Nanobody design against a bacterial four helix bundle protein

Target sequence: MAAASSQEIRPPQSEIQNSKLSPEAMKARTKQFALRIIRVVQALPERNRTADVIGRQLLRAGTSVGANYRAACRAKSRADFISKMGTVEEEADEVLYWMELLIESNLVKKEKLESLMAEGHEIVAIIVSSINTARHGPRKN

Starting nanobody (VHH): QLQLVESGGGLVQAGGSMRLSCAASRNTYYYLVGWHRQAPGKQRELVAKIIRDYKTYADSVKGRFTISRDNTKNTVYLQMNSLKVEDTAVYYCAAYDAATGELYWGQGTQVTVSS

The two are predicted to dock like this:
């Protein structure tokens, strides 16, 4: 029995993202993120002024991430790409802020947003990495 | 490419505290960095993870363990308090670059909690 080799079992897939990051994969990923944001907003309490205000902001920012990413993919120059990706970064970071407010104002339980918060942070990280590559070139000399 | 070196493990009595360090060869702020552990005869499990400053913990360690980072030292820490014999394991640091799909592991550091 090869019991010793079982200690090298790779982490569960849900723990570490394993999807490839082509522009098309990223378009799909940001669309799914937007759909998850839409579901959060749809589940917010009715007739609650705070939920309504935060929900509108979250919906706008959350759907704008993918829309602006698609615009960045059509950039006319490196400088234009960096600028447009900067907008994507700002929108993704804003989404995180609105979700923090939902949690800290007790409008949504932290547990319900935990995976979506983690995904938002990963999207920001991917966008920043893409901007850095555009500024400094690929690291594959 | 990215190298991770864990340190800080050793022998500690139950109820004690210990801090693990994961020193990276370059900045990992935009990587998904996690601490995992593997006890003898068990599967490796996630203990805590951090991306940018967002932190997530396994239920078994919430309230006892704290993950943190010092970007000036390219180091991620795991502060372990109120240690139990069940926390005995080899602790591994992992860093995942979601932009490239690259996954890096350290070699692990042993934590032994004696009763």
């Amino acid at each position: 029995m090869a019991a010793a080799s079982s200690q090298e079992i790779r982490p569960p897939q849900s723990e570490i993202q394993n999807s490839k990051l082509s522009p098309e994969a990223m378009k799909a990923r940001t669309k799914q993120f937007a759909l998850r944001i839409i579901r959060v907003v749809q589940a917010l309490p009715e007739r609650n002024r705070t939920a309504d205000v935060i929900g509108r902001q979250l919906l706008r920012a959350g759907t704008s991430v993918g829309a602006n990413y698609r615009a960045a993919c059509r950039a006319k120059s490196r400088a234009d790409f960096i600028s447009k990706m900067g907008t994507v970064e700002e929108e993704a970071d804003e989404v995180l802020y609105w979700m923090e407010l939902l949690i800290e104002s007790n409008l949504v339980k932290k547990e319900k947003l935990e995976s979506l918060m983690a995904e938002g942070h990963e999207i920001v990280a991917i966008i920043v990495s893409s901007i850095n590559t555009a500024r400094h070139g690929p690291r594959k000399n | 490419q990215l190298q991770l070196v864990e340190s800080g493990g050793g022998l500690v009595q139950a109820g004690g505290s210990m801090r693990l360090s994961c020193a990276a060869s370059r900045n990992t702020y935009y990587y998904l960095v996690g601490w995992h552990r593997q006890a003898p005869g068990k599967q490796r499990e996630l203990v805590a993870k951090i991306i940018r400053d967002y932190k997530t913990y396994a239920d078994s360690v919430k309230g006892r363990f704290t993950i943190s980072r010092d970007n000036t030292k390219n180091t991620v820490y795991l502060q372990m308090n109120s240690l139990k014999v069940e926390d005995t394991a080899v602790y591994y640091c992992a860093a995942y670059d979601a932009a490239t799909g690259e996954l890096y592991w350290g070699q692990g550091t042993q934590v032994t909690v004696s009763s």

The starting nanobody sits on the target's helical surface from M117 to V128, reaching target D93, I16, Q17 and R139 as well. Residues are numbered sequentially along each chain, without an antibody scheme. All structures and binding outcomes here are computational estimates, and none has been measured. Each step makes one change to the incumbent, the best design so far.

1. Q: What does R52E, in the binder's CDR2 loop, do? A: Predicted affinity is far lower, and the incumbent stays. R52 forms a salt bridge with target D93, hydrogen bonds to target H121 and lies against H121 and V124. With glutamate, the binder cannot be placed reliably. Bringing a negative charge toward D93 probably turns attraction into repulsion.

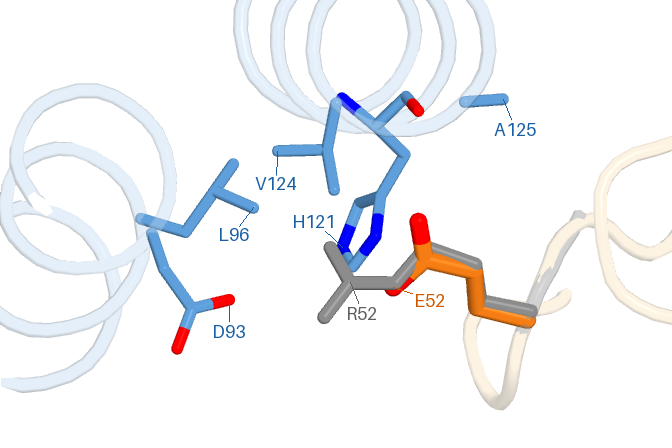
R52E laid onto the earlier pose, with the old side chain gray, the new one orange and target D93, H121 and V124 blue. Each close-up shows one of several predicted models, with close polar atoms joined by dashes; some don't hold up in repeat predictions, and the text doesn't count them.

2. Q: How does Y30P, in CDR1, fare? A: It gives far lower predicted affinity and is dropped. Y30 covers target A125 and V128, a small hydrophobic patch, whereas the proline variant has no dependable binding position. Proline removes the aromatic ring and restricts the backbone, and either could contribute.

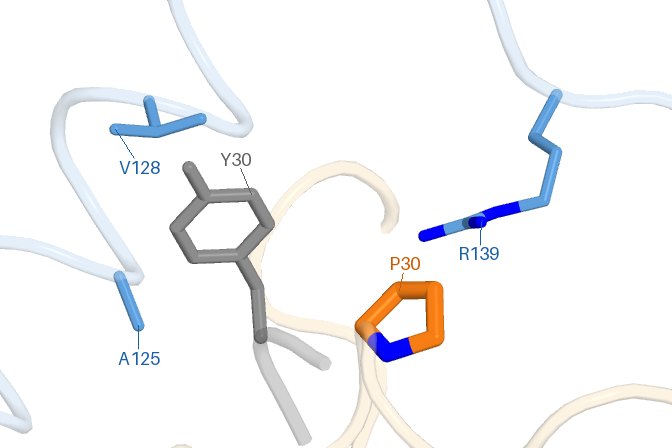
Y30P beside target A125, V128 and R139.

3. Q: What follows from L103I, in CDR3? A: Predicted affinity is about the same, so L103 stays. Leucine rests against target I16, while isoleucine makes no consistent contact. Binder Y96 also loses its hydrogen bond to the backbone of target Q17. Neither interaction appears to contribute much.

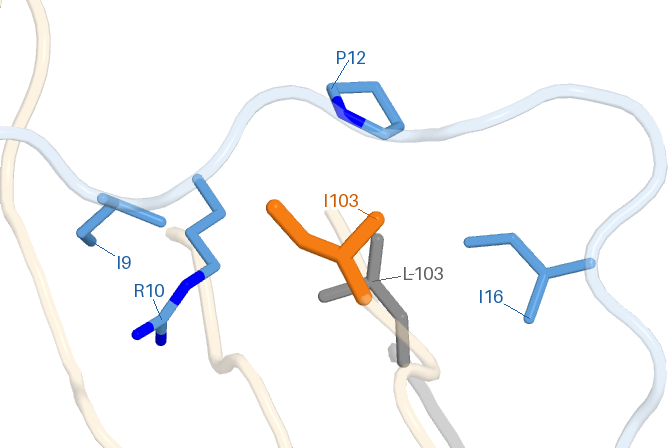
L103I with target I9, R10, P12 and I16.

4. Q: What happens with Y54F, in CDR2? A: Predicted affinity is far higher, and this variant becomes the incumbent. Phenylalanine keeps tyrosine's contacts with target M117, A118 and H121 and adds target E114. Without a hydroxyl that needs a polar partner, the ring may settle better on this largely nonpolar patch. The binder also shifts, taking its Y96 away from target I16 and Q17, so the gain may not be purely local.

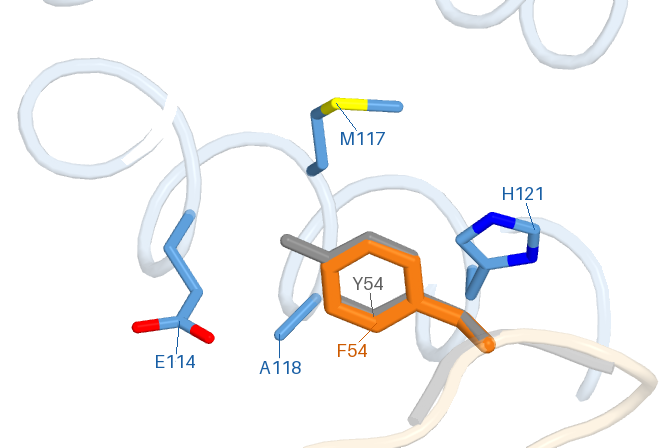
Y54F among target E114, M117, A118 and H121.

5. Q: What is the effect of L32V, in CDR1? A: The variant has higher predicted affinity, so V32 joins F54 in the incumbent. In the shifted pose, L32 lies against target I9. Valine keeps that contact and also meets target E122. Its shorter, branched side chain plausibly fits this space more neatly.

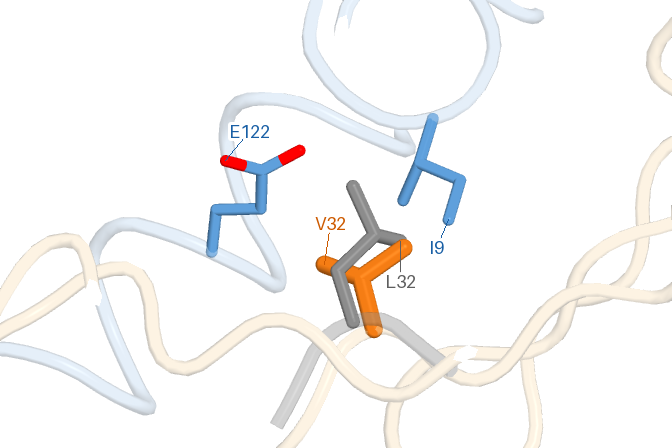
L32V next to target I9 and E122.

6. Q: How does Y96W, in CDR3, compare? A: Predicted affinity is lower, and Y96 is retained. The tyrosine now rests on target R10, whereas tryptophan only grazes target E122. The binder moves, and its V32 loses target I9. The larger ring seems unable to take over tyrosine's seat.

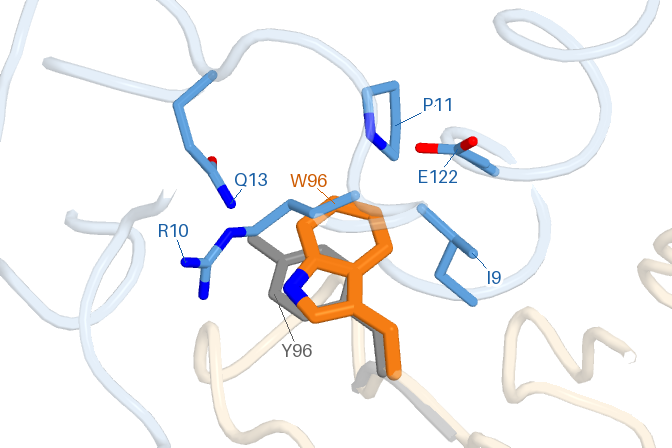
Y96W with target I9, R10 and E122 nearby.

7. Q: What does R52K do in CDR2? A: It lowers predicted affinity and is not kept. Lysine still lies along target H121 and V124, but the salt bridge to target D93 and the hydrogen bond to H121 are gone. Positive charge alone appears insufficient: arginine's longer reach and forked guanidinium group probably let it serve both partners.

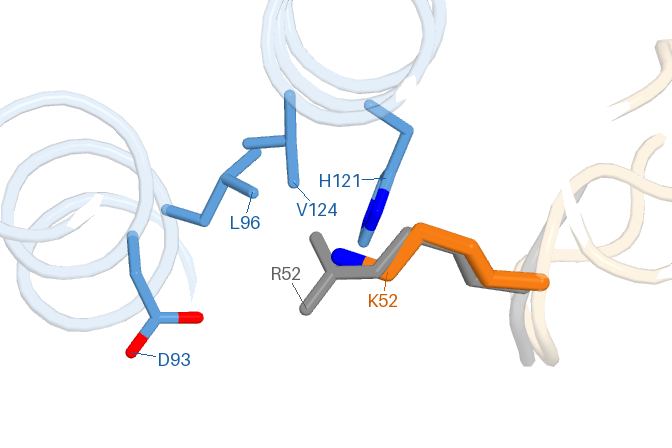
R52K facing target D93, L96, H121 and V124.

8. Q: What comes of Y30E, in CDR1? A: Predicted affinity is far lower, leaving the incumbent in place. Glutamate still touches target A125 and V128, and binder Y31 gains a contact with target R139. However, binder R52 loses its salt bridge to target D93 and its packing against target H121. A carboxylate likely suits the hydrophobic patch poorly, and the disturbance seems to spread to CDR2.

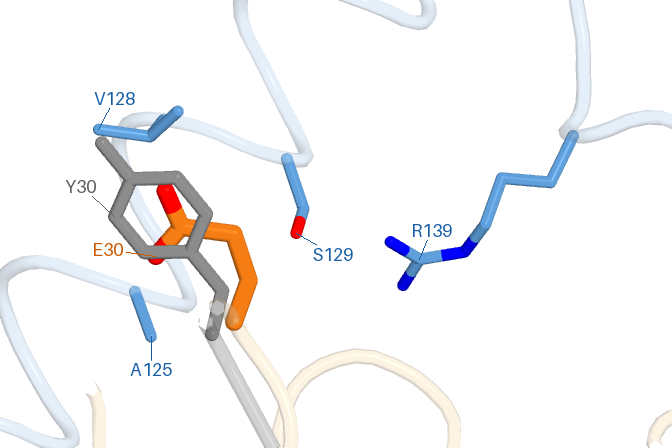
Y30E alongside target A125, V128, S129 and R139.

9. Q: How does the design respond to Y96D, in CDR3? A: Its predicted affinity is lower, so the change is dropped. Aspartate gives up tyrosine's contact with target R10 and finds no lasting partner. As the pose shifts, binder I51 gains target E122 and binder V32 loses target I9. The short acid apparently cannot replace a ring against R10, despite their opposite charges.

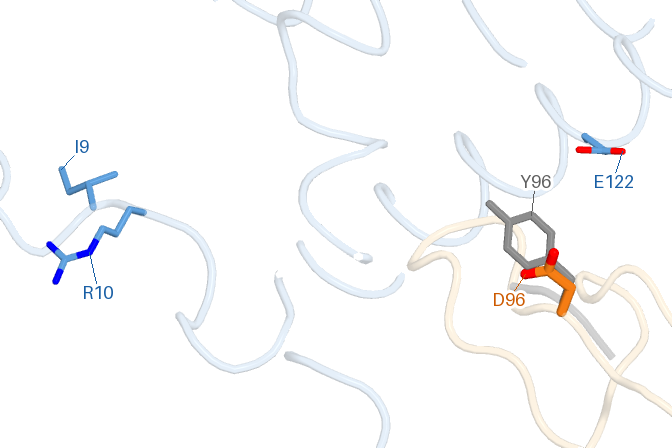
Y96D near target I9, R10 and E122.

10. Q: What about Y96R at the same position? A: Predicted affinity comes out lower, and tyrosine stays. Arginine trades the contact with target R10 for a salt bridge to target E122. The binder shifts, and both its V32 and its framework residue H36 lose target I9. The new ion pair evidently does not repay what the rearrangement costs.

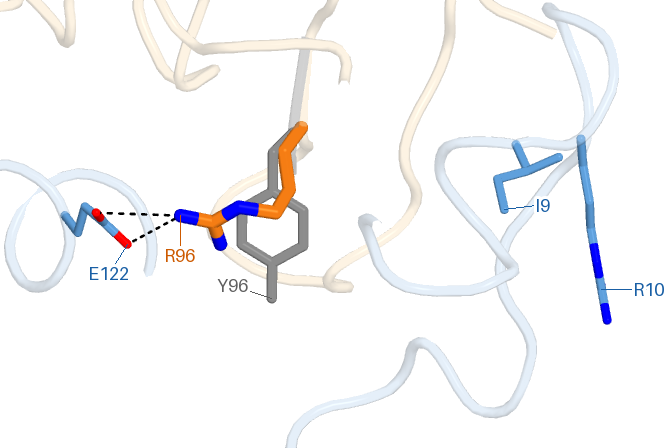
Y96R near target I9, R10 and E122.

11. Q: What does L103Y, in CDR3, bring? A: Predicted affinity is essentially unchanged, and the incumbent stands. Leucine only brushes target I9 and N18, and tyrosine is just as lightly engaged with target P12 and E15. The pose shifts and binder V32 loses target I9 here too, so that loss alone is unlikely to explain the results at binder position 96.

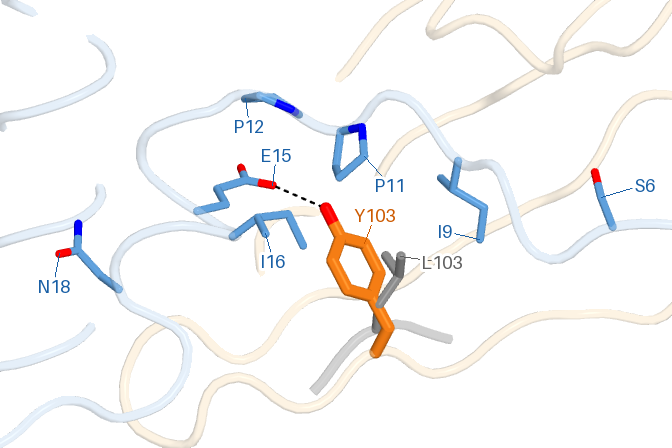
L103Y with target I9, P12, E15 and N18.

12. Q: How does A98P, in CDR3, turn out? A: Predicted affinity is higher, and P98 is carried forward with V32 and F54. Alanine touches target I126, while proline touches both I126 and target E122. The ring offers more nonpolar surface and may also hold the loop in a shape suited to binding.

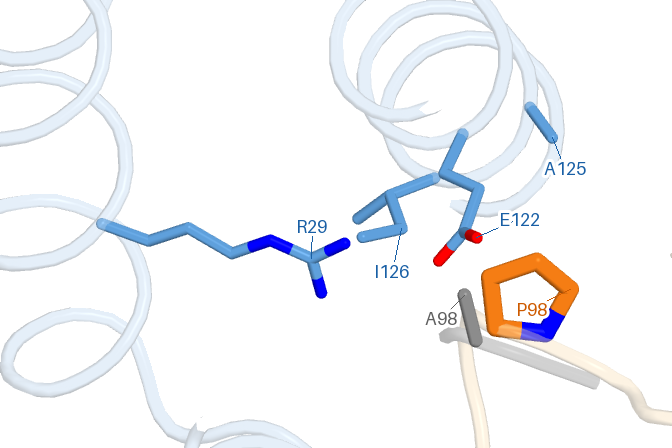
A98P beside target E122, A125 and I126.

13. Q: What results from R52Y, in CDR2? A: The change makes predicted affinity far lower and is discarded. In place of arginine's contacts with target D93, H121 and V124, there is no trustworthy model of the bound arrangement. Tyrosine cannot form the salt bridge, and its rigid ring may fit badly where a flexible chain lies.

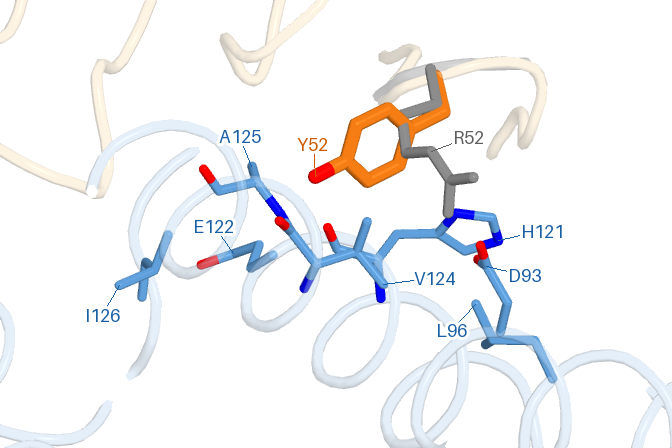
R52Y laid onto the earlier pose, with target D93, H121 and V124.

14. Q: What does L103Y do with P98 now in CDR3? A: Predicted affinity stays roughly level, so leucine remains. A glancing contact with target I9 gives way to one with target E15. The pose shifts, binder V32 and H36 lose target I9, and binder L46 loses target E8. The contacts do not explain why these losses cost so little.

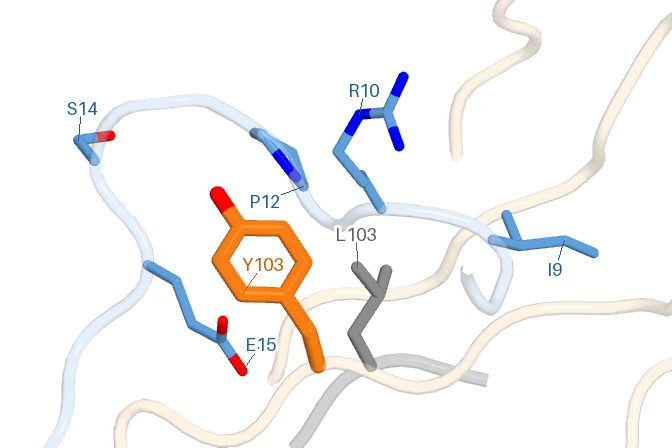
L103Y with target I9, P12, S14 and E15.

15. Q: What is the outcome of V32P, in CDR1? A: Predicted affinity is far lower, and V32 is kept. Proline retains valine's contact with target E122 but loses target I9. Binder R52 also stops packing against target H121, and binder P98 parts from E122. Proline's constrained backbone and missing amide hydrogen may distort the support for the neighbouring loops.

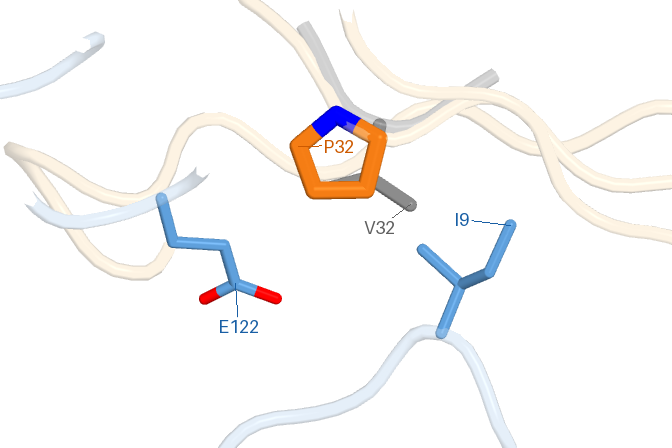
V32P next to target I9 and E122.

The best design of the series is L32V+Y54F+A98P, with a confidently modelled interface and far higher predicted affinity than the start.

Its sequence: QLQLVESGGGLVQAGGSMRLSCAASRNTYYYVVGWHRQAPGKQRELVAKIIRDFKTYADSVKGRFTISRDNTKNTVYLQMNSLKVEDTAVYYCAAYDPATGELYWGQGTQVTVSS

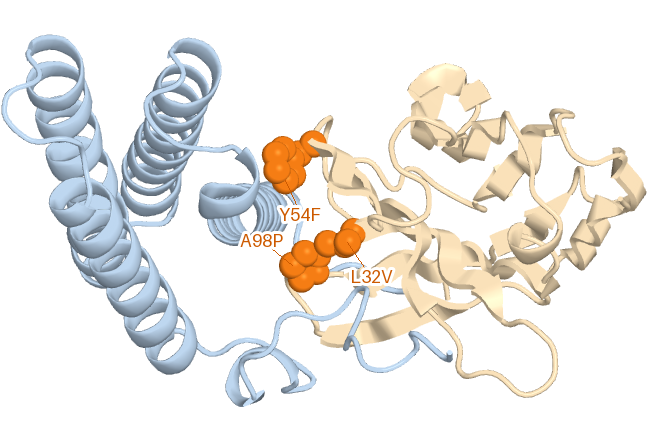
The whole final complex, with the target pale blue, the binder pale orange and the side chains from L32V+Y54F+A98P as orange spheres.

The predictions favor a binder anchored on the target helix from E114 to V128. In CDR2, they favor arginine at 52, linking target D93 and H121, and phenylalanine over tyrosine at 54, against target E114, M117, A118 and H121. In CDR1, they favor tyrosine at 30 over target A125 and V128, and a compact valine at 32 against target I9 and E122. In CDR3, they favor proline at 98 against target E122 and I126, and tyrosine at 96, which meets target I9 and R10 in the final model. Binder position 103 is peripheral, with leucine, isoleucine and tyrosine faring alike.

The changes to avoid in the binder, by these predictions, are glutamate, tyrosine or even lysine at 52, glutamate at 30, proline at 30 or 32, and a larger ring or a charge at 96. Overall, the models favor snug, mostly nonpolar packing around one well-placed arginine.